# Shaping a nanobody against a sulfur carrier protein

The target is the molybdopterin synthase sulfur carrier subunit of Haemophilus influenzae: MLNVLFFAQTRELIGVDAIQLEDDFATAEAVREHLAQKGDKWALALEKGKLLVAINQTLMPLESAVKNGDEIAFFPPVTGG

The starting binder is a 124-residue nanobody: QVQLQESGGGLVQAGGSLRLSCTTSGRTDSISEISWFRQAPGEEREFVGAILVDLGIVYYADSVKGRFTISRDNAKNTFYLQMNSLKTEDTAVYYCAADDDYRITDDPRYWDYWGQGTQVTVSS

Predicted complex (target, then binder):
Amino acid sequence: MLNVLFFAQTRELIGVDAIQLEDDFATAEAVREHLAQKGDKWALALEKGKLLVAINQTLMPLESAVKNGDEIAFFPPVTGG
Amino acid sequence: QVQLQESGGGLVQAGGSLRLSCTTSGRTDSISEISWFRQAPGEEREFVGAILVDLGIVYYADSVKGRFTISRDNAKNTFYLQMNSLKTEDTAVYYCAADDDYRITDDPRYWDYWGQGTQVTVSS
Repeated sequence: MLNVLFFAQTRELIGVDAIQLEDDFATAEAVREHLAQKGDKWALALEKGKLLVAINQTLMPLESAVKNGDEIAFFPPVTGG
Repeated sequence: QVQLQESGGGLVQAGGSLRLSCTTSGRTDSISEISWFRQAPGEEREFVGAILVDLGIVYYADSVKGRFTISRDNAKNTFYLQMNSLKTEDTAVYYCAADDDYRITDDPRYWDYWGQGTQVTVSS
């Protein structure tokens, strides 16, 4: 089971803060790809190249491994301010 | 503006642990990231790691990943660098730095505020 969180514009586009996934996934990229298939807003919010991921509160590459019980957060890069 | 003060440096044996503190003051509500850098004599400043303050999300240089941990005090004006499994190559002056944007960068030129530095010496 993975706990998936969404922050900032990603959360706003998708319309939910968090979901749980019961399926096995090898990487955060596999999770992103799976979720992007849920609909047009998911595909837009989770577009590769415009998304950051944190695994257990550490910023990681999308190809990083995930395991049962991990917390995965997706969010966009911030702009300067 | 924003002031940063490091503390906790000293002499430690290889394989040991040490915790550095970075205390922030002034206009601290504008701080988006806090980072740690280090500099050995004759070297450029090297990125160690950073924390996205409000999100609690951290990132680290490969050379310290798994050994160093960045955290925040519940009082929210002190940030820590916990250094475990120390090696002689970790010997350096350690600096904390702050930025008012989430730039997510290891480049020292993009950090607006810097502390004075604290010496860490790791003996064999």

The target site combines strand residues Leu52, Ala54 and Phe75 with loop residues Phe7, Ala8, Gln57 to Leu59, and the tail from Pro76 to Gly81.

Every structure and binding outcome here is computed, and none is measured. Numbering is sequential along each chain and follows no antibody scheme. Each step edits the baseline, the best nanobody so far, and residues are the nanobody's unless marked as the target's.

## The binding loops

Step 1. Are Ser32→Gly in CDR1, with Asp100→Glu and Asp101→Gly in CDR3, positive, negative or null for affinity?

Prediction: Positive, most likely, and all three enter the baseline. Glu100 and Gly101 graze the target's tail, while Gly32 makes no stable contact. The starting design cannot be placed reliably on the target, so there are no old contacts to compare, and no single edit can take the credit.

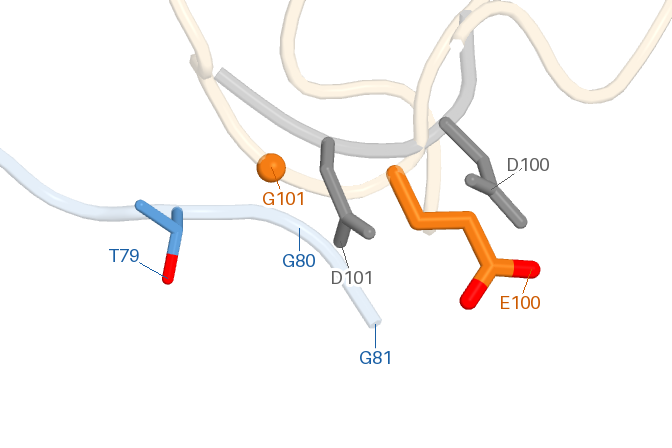
Asp101→Gly and Asp100→Glu beside target Thr79, Gly80 and Gly81, with old side chains gray, new ones orange and target residues blue. Throughout, dashed lines are the polar contacts of just the one model drawn; the description keeps to bonds found in a majority of the models.

Step 2. Claim: Leu52→Ile in CDR2 with Ile104→Val in CDR3 makes a better binder. Agree or disagree?

Prediction: Agree, it binds far better, and both edits carry forward. Position 52 still rests on target Phe75. Val104 keeps the contact with target Leu59 and adds target Leu52, although Tyr102 loses a hydrogen bond to the backbone of target Pro76. The new side chains may fit this hydrophobic patch more snugly, but their contributions cannot be separated.

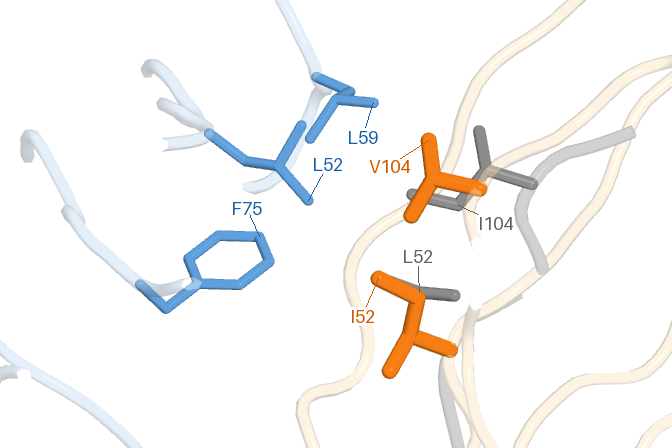
Ile104→Val and Leu52→Ile with target Leu52, Leu59 and Phe75.

Step 3. Would Ile57→Leu and Val58→Met, both in CDR2, be worth keeping for binding?

Prediction: No, binding declines sharply. Position 57 still meets target Ala54, Gln57, Leu59 and Phe75, and position 58 keeps its backbone hydrogen bonds to target Gln57 and Leu59. Contacts even appear elsewhere, leaving the drop unexplained. Both edits remove beta-branching, which may help hold this stretch extended.

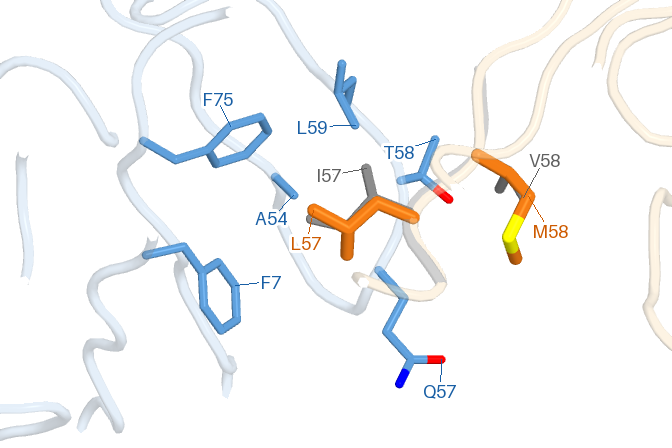
Ile57→Leu and Val58→Met among target Phe7, Ala54, Gln57, Thr58, Leu59 and Phe75.

Step 4. How do Glu100→Ser and Tyr102→Val rate for affinity: positive, negative or null?

Prediction: Strongly negative, most likely. Tyr102 lies against target Phe75, Pro77 and Val78, whereas valine retains only the packing and backbone bond with target Val78. Position 100 just brushes the tail either way, so losing the aromatic ring is the likelier cause.

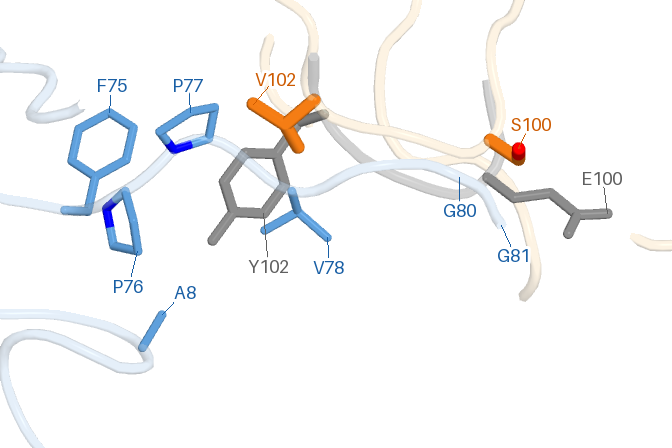
Tyr102→Val and Glu100→Ser near target Phe75 to Val78, Gly80 and Gly81.

Step 5. Claim: the CDR2 variant Asp54→Glu binds better than the baseline. Agree or disagree?

Prediction: Agree, though only slightly, and Glu54 stays. The side chain lengthens and keeps its charge. Neither version touches the target consistently, so contacts do not explain the gain.

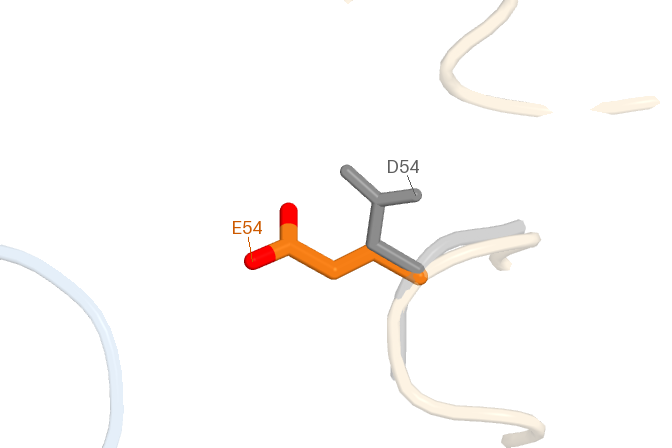
Asp54→Glu, with no target residue close enough to draw.

## The CDR2 backbone and the target's tail

Step 6. If Val58→Arg and Arg103→Asp were adopted, would binding benefit?

Prediction: No, binding declines. Arg58 preserves the backbone bonds but loses the contact that valine makes with target Thr58 in this baseline. Position 103 reverses its charge while still skimming target Pro77, Val78 and Thr79. Either edit could be responsible.

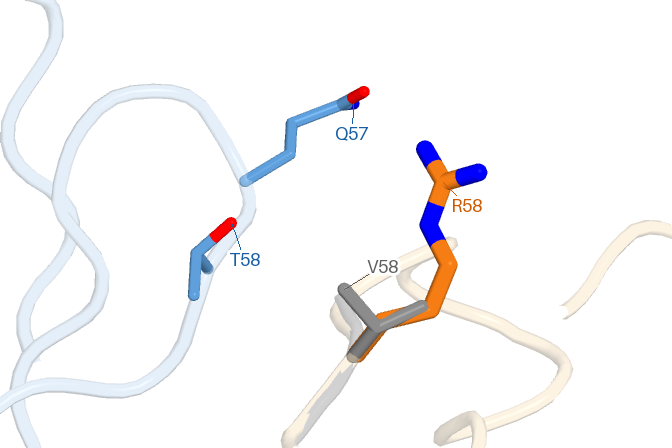
Val58→Arg beside target Gln57 and Thr58.

Step 7. Is the combination of Val58→Arg, Tyr102→Trp and Arg103→Tyr positive, negative or null for affinity?

Prediction: Negative, most likely. Trp102 reaches target Ala8, Pro76 and Thr79, and its backbone pairing shifts from target Val78 to Thr79. Tyr103 settles against target Val78, and Val104 bonds to the backbone of target Pro77. Meanwhile, position 58 loses target Thr58, and Ile57 loses target Gln57 and Leu59. The rearranged grip on the tail may come at CDR2's expense.

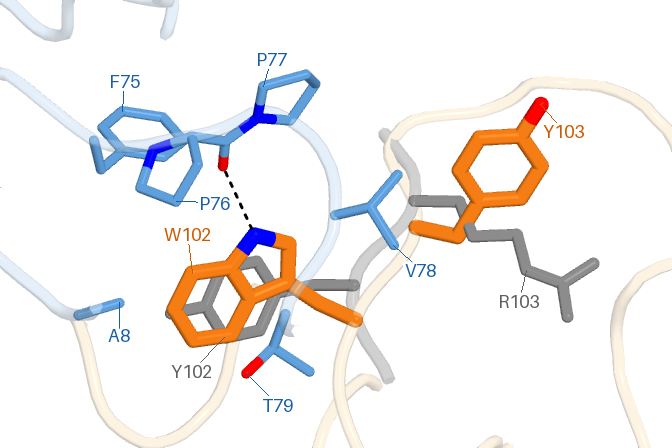
Tyr102→Trp and Arg103→Tyr with target Ala8 and Phe75 to Thr79.

Step 8. Claim: Asp99→Met with Arg103→Pro improves on the baseline's binding. Agree or disagree?

Prediction: Agree, it binds better, and both edits join the baseline. Position 99 has no lasting contact before or after, position 103 still only grazes the tail, and Tyr102 loses its packing against target Pro77. Proline may stiffen CDR3 in a useful shape, or removing two charges may help, but the contacts do not say.

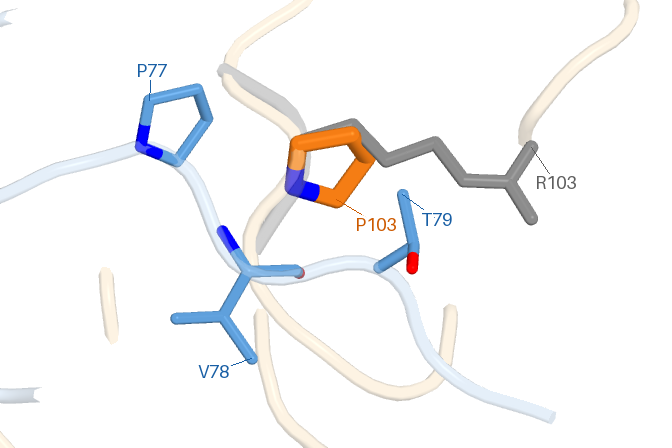
Arg103→Pro beside target Pro77, Val78 and Thr79.

Step 9. Would Gly101→Thr be worth keeping for binding purposes?

Prediction: No, binding falls steeply. Where glycine lightly touches target Val78, Thr79 and Gly80, threonine presses against them and hydrogen-bonds to the tail's backbone. However, Tyr102 loses target Phe75, and Val58 loses target Thr58. Glycine's small size or flexibility may let the loop seat properly, which the added contacts apparently cannot make up for.

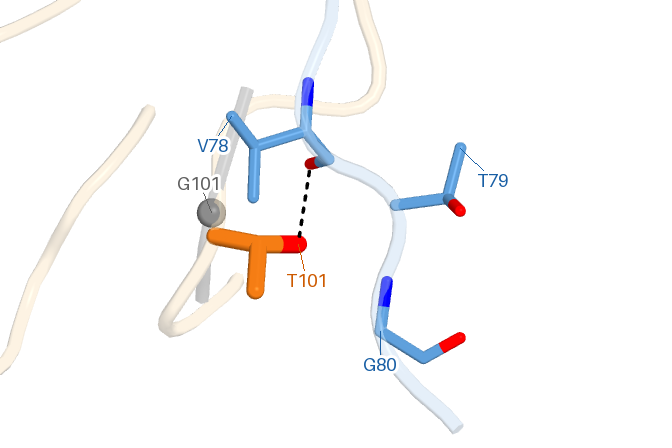
Gly101→Thr with target Val78, Thr79 and Gly80.

## Around target Phe75 and Leu59

Step 10. How would you rate Leu55→Ile, Tyr102→Trp and Trp111→Ala together for affinity?

Prediction: Negative, most likely. Position 55 keeps target Phe7 and Phe75. Trp102 trades target Phe75 for Pro77 and bonds to the backbone of target Pro76. Position 111 has no regular target contact in either form, though tryptophan might support CDR3 internally. The cause remains unresolved.

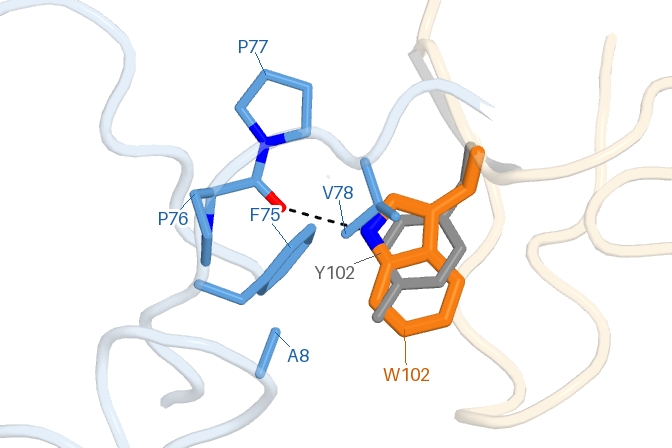
Tyr102→Trp near target Ala8 and Phe75 to Val78.

Step 11. Claim: Val58→Phe with Tyr59→Phe gives a better binder. Agree or disagree?

Prediction: Disagree; it binds far worse. Phe58 holds the backbone bonds but loses target Thr58, while Phe59 sits on target Leu59 as tyrosine does. These modest changes hardly explain so large a drop. Extra bulk at 58 or the missing hydroxyl at 59 could matter.

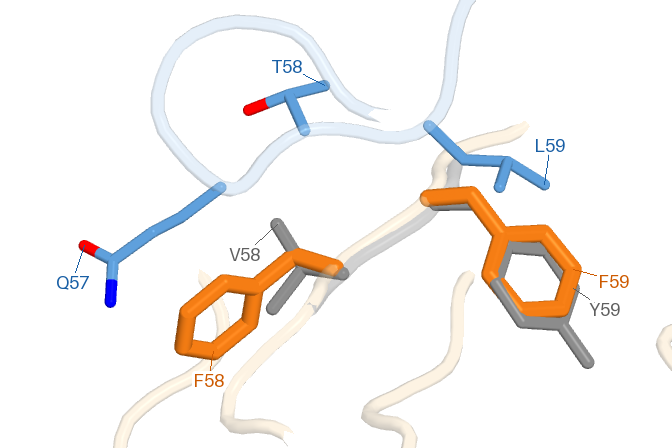
Val58→Phe and Tyr59→Phe beside target Gln57, Thr58 and Leu59.

Step 12. Would Val58→Arg and Tyr102→Trp be worth adopting as a pair?

Prediction: Not especially; binding barely changes, and the baseline stands. Arg58 again loses target Thr58. Trp102 keeps target Phe75 and Val78, adds target Pro77 and bonds to the backbone of target Pro76. The edits may offset each other, or both may be nearly neutral.

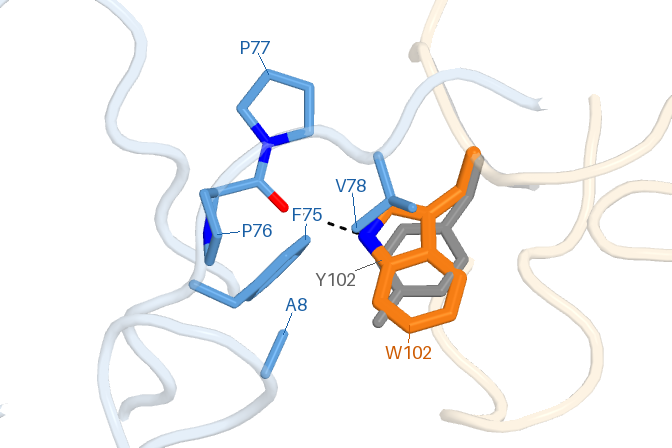
Tyr102→Trp with target Ala8, Phe75, Pro76, Pro77 and Val78.

Step 13. Are Glu100→Asp and Tyr102→Trp positive, negative or null for affinity?

Prediction: Null, most likely, so neither is kept. Asp100 rests against target Gly80, which glutamate only brushes, and Trp102 makes the same contacts as in step 12. Once again, more contact with the tail brings no predicted gain.

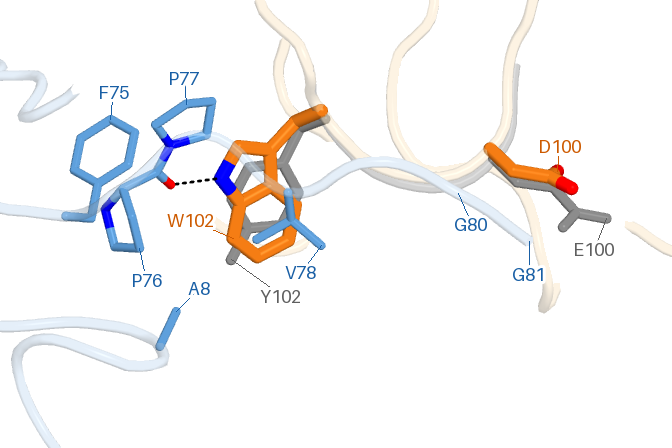
Tyr102→Trp and Glu100→Asp near target Phe75 to Val78, Gly80 and Gly81.

Step 14. Claim: Val58→Pro with Tyr102→Trp binds better than the baseline. Agree or disagree?

Prediction: Disagree; it binds much worse. Proline has no backbone NH to donate, and the hydrogen bond to target Gln57 disappears. Despite new contacts elsewhere, Leu55 loses target Phe7, Ile57 loses target Gln57, and position 102 loses target Phe75. Since steps 12 and 13 tolerate tryptophan, proline is the likelier culprit.

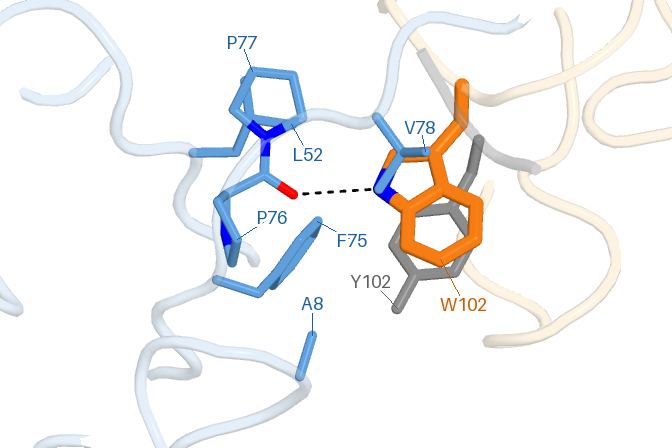
Tyr102→Trp among target Ala8, Leu52 and Phe75 to Val78.

## The whole interface

The best design overall comes from step 8 and carries Ser32→Gly, Leu52→Ile, Asp54→Glu, Asp99→Met, Asp100→Glu, Asp101→Gly, Arg103→Pro and Ile104→Val. Its interface is modelled with confidence, and it is predicted to bind far better than the start.

Its sequence is: QVQLQESGGGLVQAGGSLRLSCTTSGRTDSIGEISWFRQAPGEEREFVGAIIVELGIVYYADSVKGRFTISRDNAKNTFYLQMNSLKTEDTAVYYCAAMEGYPVTDDPRYWDYWGQGTQVTVSS

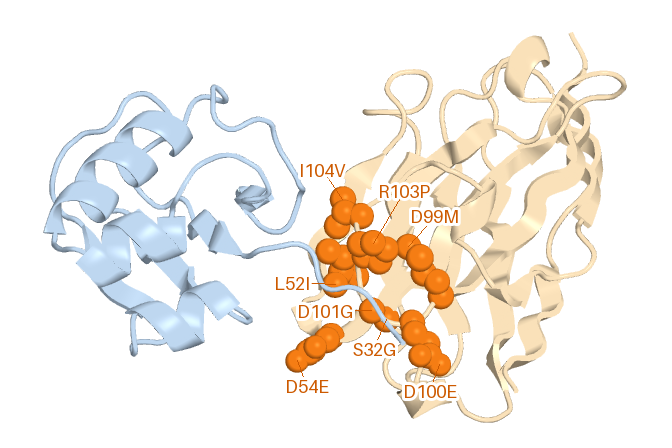
The final complex, with the target pale blue, the binder pale orange and side chains that differ from the start as orange spheres.

The predictions favor a binder that covers the target's hydrophobic patch. Aliphatic Ile52, Leu55 and Ile57 gather around target Phe75, Tyr59 meets target Leu59, and compact Val104 spans target Leu52 and Leu59. Position 58 pairs its backbone with target Gln57 and Leu59, and no variant that replaces its valine comes out ahead.

Along the target's tail, they favor glycine at 101 and an aromatic ring at 102 that reaches target Phe75 while the backbone pairs with target Val78. Tyrosine is enough there, and Met99 with Pro103 helps as a pair. They argue against threonine at 101 and, less certainly because the edits come in combinations, valine at 102 and proline, methionine or phenylalanine at 58. Above all, they disfavor extra tail contacts that come with looser packing around target Phe75 and Gln57 to Leu59.